Researcher: Which surface does this 64-residue minibinder cover on its target, a ParB/Sulfiredoxin domain-containing protein from Bacillota?

The target sequence is MSQKKNPDYSLKDLQPSQFYISQAKLSNIQAWFHKDDLSNFKPLPVKVLDGIPILTDGHTRAVAAILAGLESVPLVYEEDELDWNLYRYCVEQCNQKGIHSPYDLVDRVISAHEYEEKWIGWCNQVHSKLQQNQK

The starting binder is MKSVEERIRELEEKYGAEEILSAPGRPFLAKARDRSLSEAERREYLALYRIEVLQRAIFYRGNR

Modelled complex:
Amino acid sequence: MSQKKNPDYSLKDLQPSQFYISQAKLSNIQAWFHKDDLSNFKPLPVKVLDGIPILTDGHTRAVAAILAGLESVPLVYEEDELDWNLYRYCVEQCNQKGIHSPYDLVDRVISAHEYEEKWIGWCNQVHSKLQQNQK
Amino acid sequence: MKSVEERIRELEEKYGAEEILSAPGRPFLAKARDRSLSEAERREYLALYRIEVLQRAIFYRGNR
């Protein structure tokens, strides 16, 4: 599977693909997170798109690490084939909102209910619209 | 618009819950099924599980 080394980026150099952090998810992760022992920290998935390393998942773990004072965490290259056009669109939306690293998500932590409405709901709308346009 | 519950059911039927879950999703599902937790606690974890499944399925092409 892996033909090369794991990604070696600092958290500040990773481009998010999401706009919000669920407080419920963050609180759950913080209950087990230990900055001095990352042996149980599943590496964050990264995909290089157009020369930019983006987070495909794990934004909450990235924020938890930042809040604990870490500058880096274990990373892996994304192994799944995901909707890269949707990811490019999400990254463009992040850029327009001033979201260039997980540090920009620290002030975007919202309730579980708001997360479902504002993030998941938004993703549903975009995904449905893109599927209609591709028919 | 389909509800979150309907979409989760469809995705679990099509892909299997464990095939599409990210790291947080698997522990959320386990806690949602843990009979030692209160009903309110399990419901909260079920909601988190639903979000993980739906988000993953939206971005996932199904090439496992």
């Amino acid at each position: 599977m892996s033909q090369k080394k794991n990604p070696d980026y600092s958290l500040k150099d990773l481009q998010p693909s999401q706009f919000y952090i669920s407080q419920a998810k963050l609180s759950n992760i913080q209950a087990w997170f230990h900055k001095d022992d990352l042996s149980n920290f599943k590496p964050l998935p990264v995909k290089v798109l157009d020369g930019i390393p983006i987070l495909t998942d794990g934004h909450t773990r990235a924020v938890a690490a930042i809040l604990a004072g870490l500058e880096s965490v274990p990373l892996v290259y994304e192994e799944d084939e995901l909707d890269w056009n949707l990811y490019r669109y999400c990254v463009e939306q992040c850029n327009q909102k001033g979201i260039h690293s997980p540090y920009d998500l620290v002030d975007r932590v919202i309730s579980a209910h708001e997360y479902e409405e504002k993030w998941i709901g938004w993703c549903n709308q975009v995904h449905s619209k893109l599927q209609q346009n591709q028919k | 618009m389909k509800s979150v519950e309907e979409r989760i059911r469809e995705l679990e039927e099509k892909y299997g819950a464990e095939e599409i879950l990210s790291a947080p999703g698997r522990p959320f599902l386990a806690k949602a099924r843990d009979r030692s937790l209160s009903e309110a606690e399990r419901r909260e974890y079920l909601a988190l599980y639903r979000i993980e499944v739906l988000q993953r399925a939206i971005f996932y092409r199904g090439n496992r």

Modeller: It covers several target helices and neighbouring loops, from Ala24 and Lys25 across Asp80 to Asp83 and on to Tyr115 through His127, mostly using its third helix. All structures and binding outcomes here are computed, not measured. Each round is compared with the reference, the best design so far.

Researcher: Do S22Q and L48F together push affinity up or down?

Modeller: Down, by prediction, and no reliable pose emerges. Binder Ser22 has no steady contact, while Leu48 rests on target Ala24. A phenyl ring may crowd that spot, but the mutations aren't tested separately.

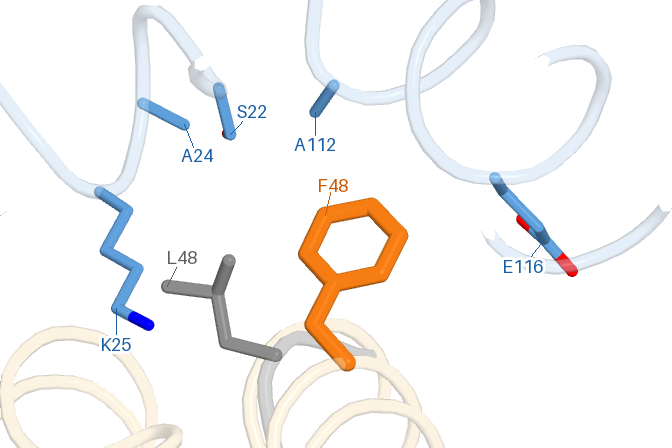
L48F near target Ala24 and Lys25, with the old side chain gray, the new one orange and target residues blue. These views use one predicted model apiece and draw its polar contacts as dashes; the discussion ignores those that don't recur across predictions.

Researcher: Are Y45Q and I51T tolerated without loss of affinity?

Modeller: Yes, and predicted affinity even improves, making this the reference. Binder Gln45 grazes target Asn28, where tyrosine made no steady contact, and the smaller Thr51 keeps isoleucine's packing on target Tyr115 and Ile120. The pose shifts: binder Arg50 gains a salt bridge to target Glu116, while binder Ala23 and Arg61 each lose a contact. Neither mutation can take sole credit.

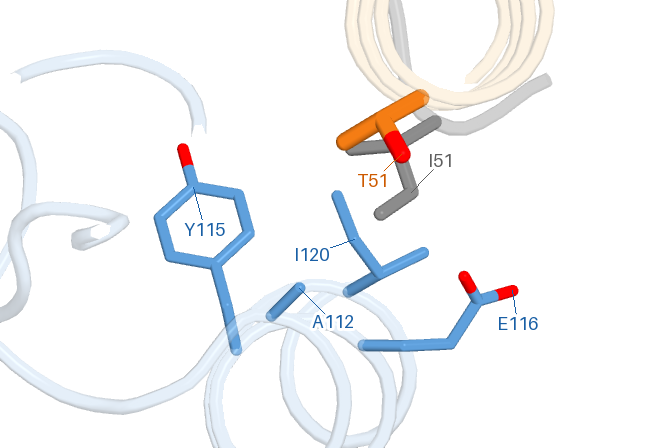
I51T beside target Tyr115, Glu116 and Ile120.

Researcher: Should I58M bind worse than the reference?

Modeller: Yes, far worse in the prediction. Binder Ile58 packs against target Cys123, Asn124 and His127. Methionine loses Asn124, and binder Gln55 and Phe59 each lose a contact too. A compact, branched side chain probably fits better than a long, flexible one.

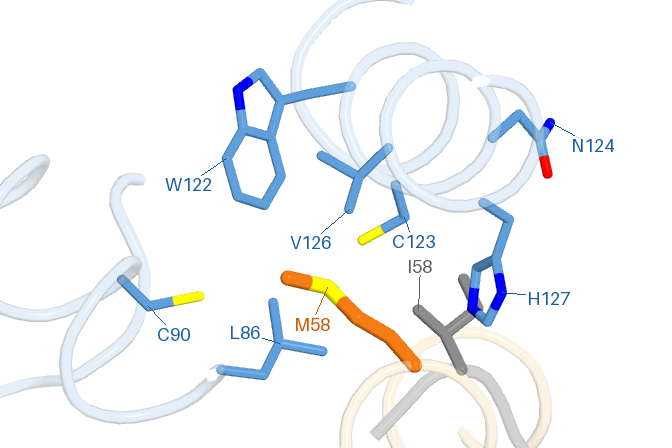
I58M among target Cys123, Asn124 and His127.

Researcher: Would Q45L, R50A and E52V be a gain or a loss?

Modeller: A large predicted loss, with no dependable placement. Besides altering the light touch on target Asn28, they remove two salt bridges, binder Arg50 to target Glu116 and binder Glu52 to target Lys25. Losing those charges is a plausible cause.

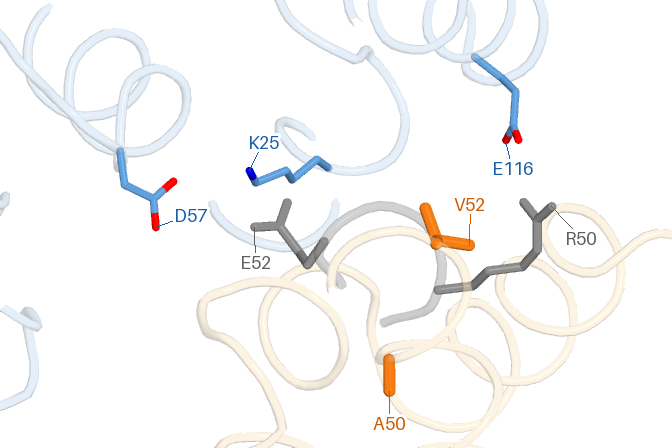
E52V and R50A laid onto the earlier pose, near target Lys25, Asp57 and Glu116.

Researcher: Would Q45V compromise the binder's hold?

Modeller: Yes, the modelled hold weakens. Valine brushes target Asn28 as glutamine does, and binder Thr51 even gains a hydrogen bond to target Glu116, so the contacts don't explain it.

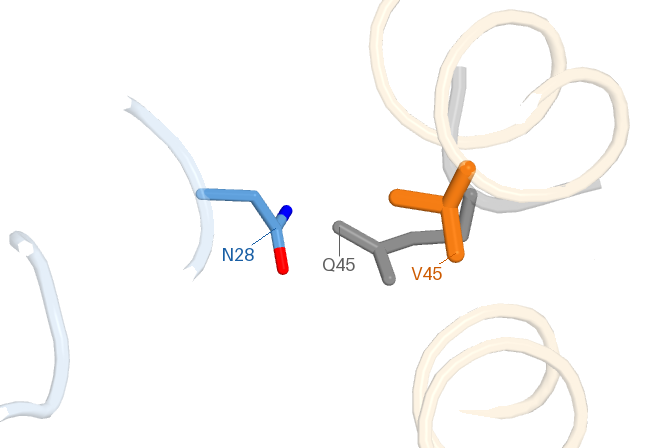
Q45V beside target Asn28.

Researcher: Which way does E52K move affinity?

Modeller: Sharply down, as computed, leaving the pose uncertain. Binder Glu52 packs against target Lys25 and pairs with its charge, despite the acidic target Asp57 nearby. Lysine presumably turns that attraction into repulsion.

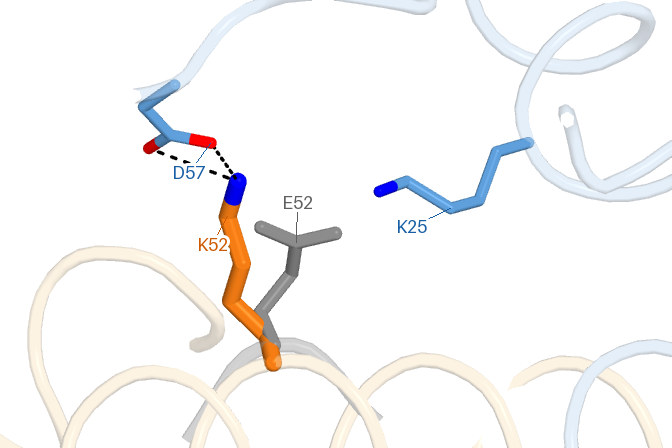
E52K near target Lys25 and Asp57.

Researcher: Can the binder take F28Y and E52D without losing affinity?

Modeller: No, much of the predicted affinity is lost. Binder Asp52 keeps the salt bridge to target Lys25, and Tyr28 keeps phenylalanine's contact with target Asn28, but both positions stop packing on Lys25. Binder Leu48, Thr51 and Gln55 also lose contacts. Keeping the charge pair apparently isn't enough, though either mutation could be responsible.

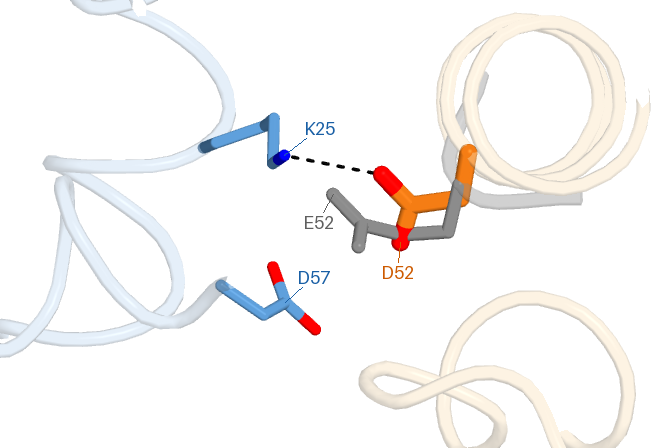
E52D near target Lys25 and Asp57.

Researcher: Should a variant with R50S, L54F and R56W fall below the reference?

Modeller: Yes, far below in the model, without a convincing pose. Binder Arg50 and Arg56 give up salt bridges to target Glu116 and Asp57, and a ring replaces Leu54, which only skims Glu116. Lost charge and added bulk could both contribute.

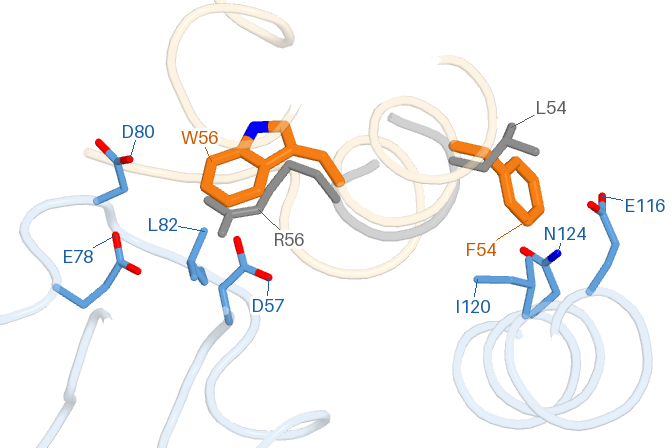
L54F and R56W laid onto the earlier pose, near target Asp57, Leu82, Glu116 and Ile120.

Researcher: Is R61Y a gain or a loss?

Modeller: A predicted loss. Binder Arg61 lies against target Glu81 and Leu82, whereas tyrosine finds no steady partner. Binder Gln45 gains a hydrogen bond to target Asn28 as Leu48 leaves it. A flexible, positive side chain probably suits the acidic loop better.

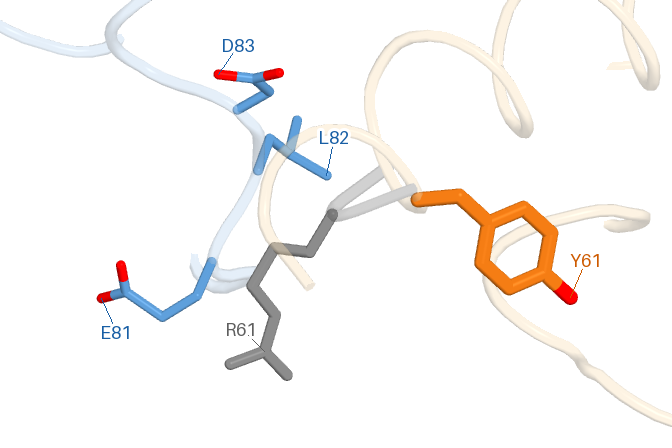
R61Y beside target Glu81, Leu82 and Asp83.

Researcher: Would F28W, L48T and N63D loosen the hold?

Modeller: Yes, severely, with no trustworthy pose predicted. Binder Phe28 and Leu48 both cover target Lys25 and Asn28, while Asn63 just reaches target Gln131. Enlarging one packing residue and shrinking the other may spoil their shared fit.

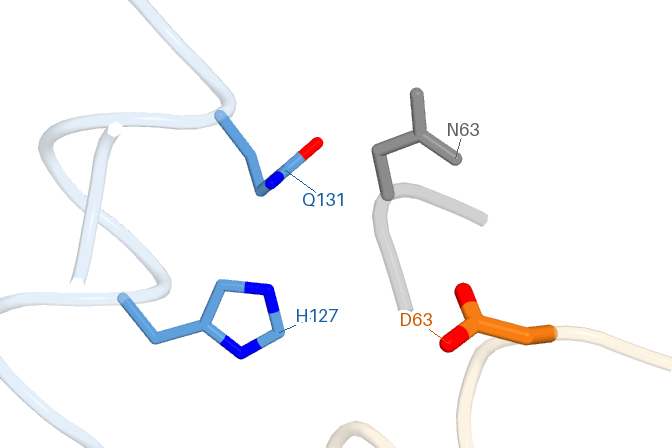
N63D laid onto the earlier pose, near target His127 and Gln131.

Researcher: Does E12D send affinity up or down?

Modeller: Up, by prediction, and it joins the reference. Neither acid at this position in the binder's first helix touches the target steadily, so the contacts offer no explanation.

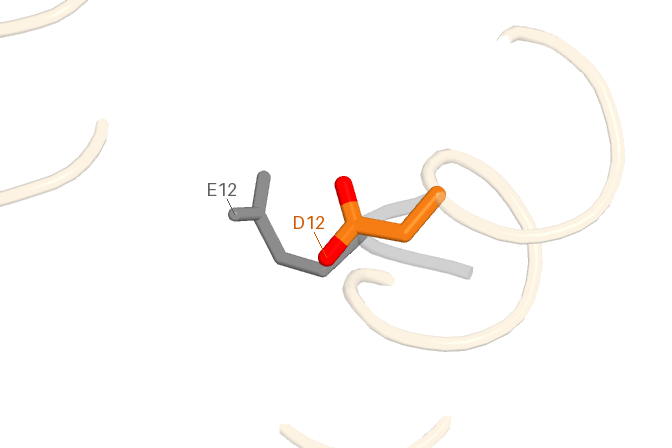
E12D, with no target residue close enough to draw.

Researcher: Are Q45Y, L48I and I58A tolerated?

Modeller: No, computed affinity drops steeply and the placement becomes unclear. Binder position 45, by target Asn28, returns to tyrosine, and isoleucine reshapes the side chain covering target Ala24, Lys25 and Asn28. Alanine is probably too short to replace Ile58 against target Cys123, Asn124 and His127, but its share is unknown.

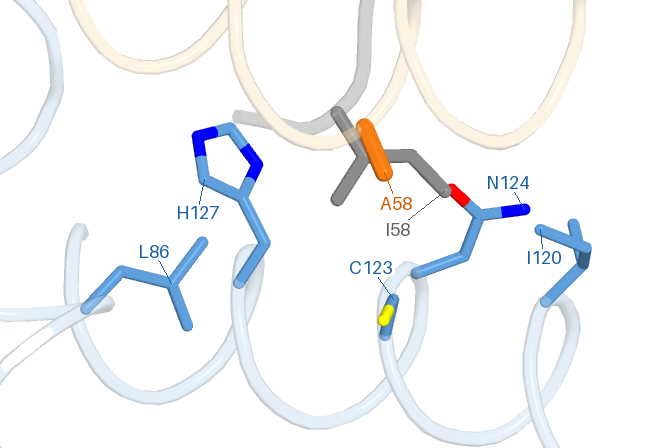
I58A near target Cys123, Asn124 and His127.

Researcher: Should P24D bind worse than the reference?

Modeller: Yes, far worse by prediction, with no settled pose. Binder Pro24, in the second helix, lightly touches target Lys42 and Asp57. In this sequence context, an acid near Asp57 or the loss of proline's rigidity may be costly.

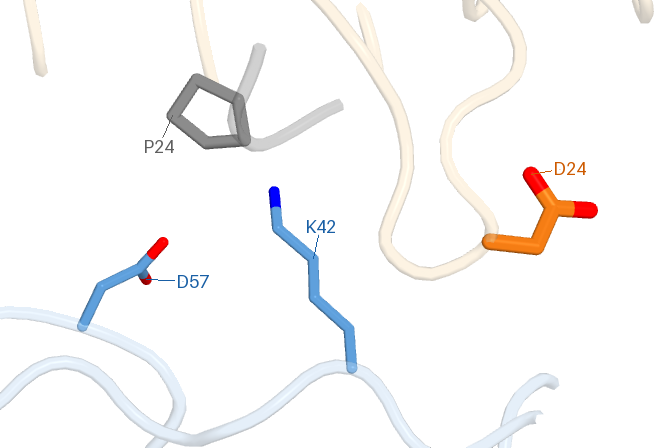
P24D laid onto the earlier pose, near target Lys42 and Asp57.

Researcher: Would R50K be a gain or a loss?

Modeller: A large computed loss. Binder Arg50 forms a salt bridge with target Glu116, which lysine scarcely reaches, and binder Tyr60 replaces Ile20 against target Asp80. Since the charge is unchanged, arginine's reach and broad hydrogen-bonding tip seem to matter.

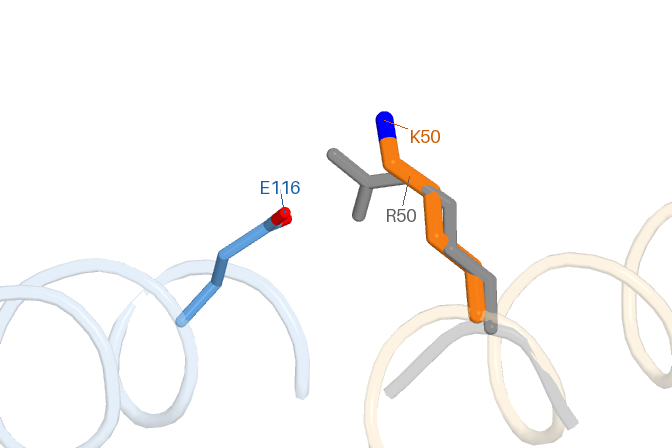
R50K beside target Glu116.

Researcher: Would P27R and K31Q compromise the hold?

Modeller: Unlikely; the predicted hold stays about the same, and the reference stands. Binder Arg27 lies on target Trp32, where proline made no steady contact, while position 31 stays clear of the target. Other contacts come and go, including binder Thr51 leaving target Ile120, with no net benefit.

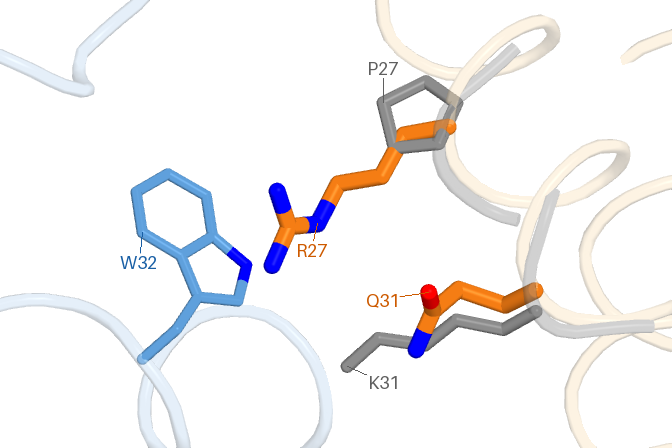
P27R and K31Q, with target Trp32.

Researcher: Does L54T raise or lower affinity?

Modeller: It lowers the predicted affinity. Binder Leu54 grazes target Glu116 and Ile120, and threonine reaches only Ile120. Binder Gln45 and Thr51 gain hydrogen bonds, but Leu48 leaves target Asn28. A longer side chain may cover this edge better, and threonine is also less suited to helices.

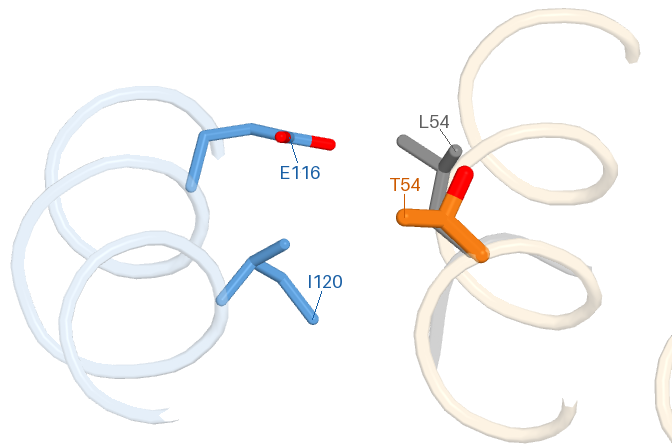
L54T near target Glu116 and Ile120.

Researcher: Does affinity survive F28L, I58K and F59L?

Modeller: No, it falls heavily in the model, and no credible pose remains. Binder Phe59 nestles among target Leu86, Tyr87, Cys90, Trp119 and Cys123, its backbone hydrogen-bonded to target Asp83. Leucine probably underfills that pocket, but the variant also removes Phe28's ring from target Lys25 and Asn28 and puts a charge by target Cys123.

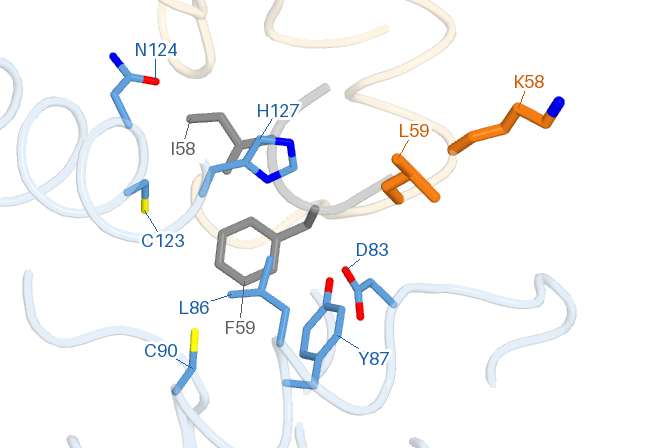
F59L and I58K near target Leu86, Tyr87, Cys90, Cys123 and His127.

Researcher: Should S22G, P24D and P27R together bind worse than the reference?

Modeller: No, they are predicted to bind better, and all three are kept. Binder Asp24 forms salt bridges with target Lys25 and Arg61, though target Asp57 remains close. Binder Arg27 packs on target Trp32 and hydrogen-bonds to the backbone of target Asn40. Binder Gly22 brushes Asp57, which serine didn't steadily touch, and Tyr60 gains a hydrogen bond to target Asp80.

P24D alone fares badly and P27R with K31Q is neutral, so the benefit seems to depend on the combination. Perhaps glycine and the removal of both prolines let the backbone bring aspartate to its partners.

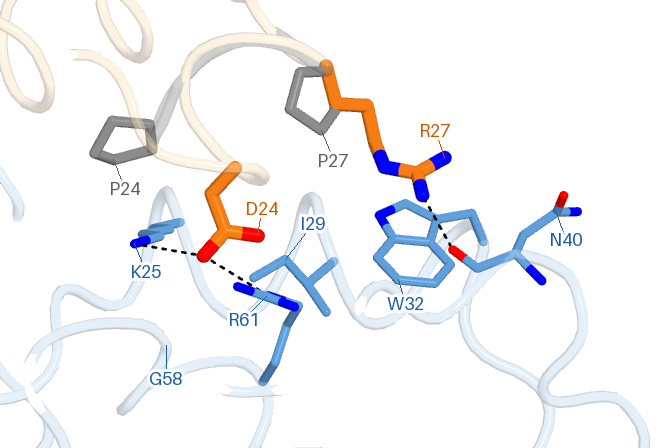
P24D and P27R near target Lys25, Trp32, Asn40 and Arg61, with the old binder laid onto the new pose.

Researcher: Is L54K a gain or a loss?

Modeller: Neither, by prediction, so it isn't kept. Lysine retains leucine's packing on target Ile120 and adds a salt bridge to target Glu116, but binder Arg50 loses its own. Along with other contact changes, it looks like an even trade.

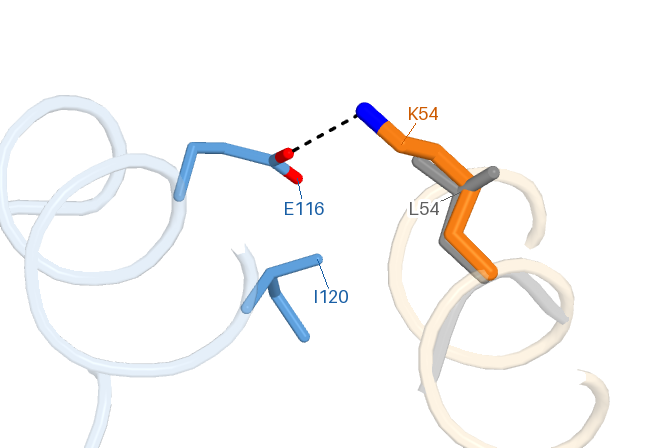
L54K beside target Glu116 and Ile120.

Researcher: Which design is best overall?

Modeller: The one carrying E12D, S22G, P24D, P27R, Y45Q and I51T. It is predicted to bind far better than the start, with a confidently modelled interface.

Its sequence is MKSVEERIRELDEKYGAEEILGADGRRFLAKARDRSLSEAERREQLALYRTEVLQRAIFYRGNR

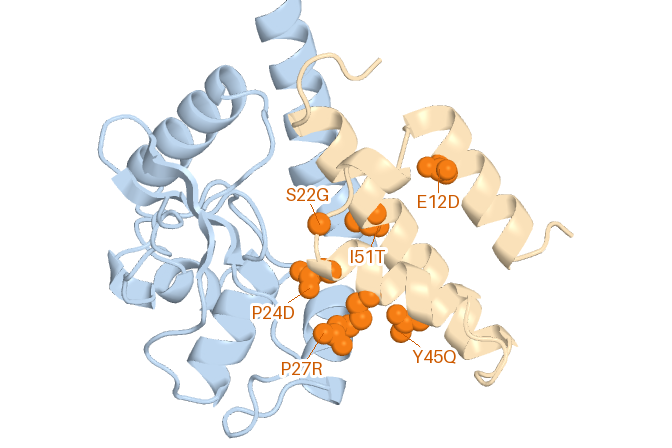
The final complex, with the target pale blue, the binder pale orange and side chains that differ from the start as orange spheres.

Researcher: What does this target want from a binder?

Modeller: The predictions favor close-fitting hydrophobic side chains: binder Phe59 in the pocket around target Tyr87, branched Ile58 against target Cys123, and Phe28 and Leu48 over target Lys25 and Asn28. Binder Thr51 and Gln55 meet target Tyr115, and position 54 takes leucine or lysine against target Ile120.

Around these they favor matched charges: binder Arg50 for target Glu116, Glu52 for target Lys25, and Arg56 for target Asp57 and Asp80. Binder Asp24 helps only as part of the set with Gly22 and Arg27. The changes to avoid are reversing the charge at 52, lysine at 50, methionine at 58, threonine at 54, valine at 45 and tyrosine at 61. Resizing Phe28, Leu48 or Phe59 also looks risky, though that evidence comes only from combined mutations.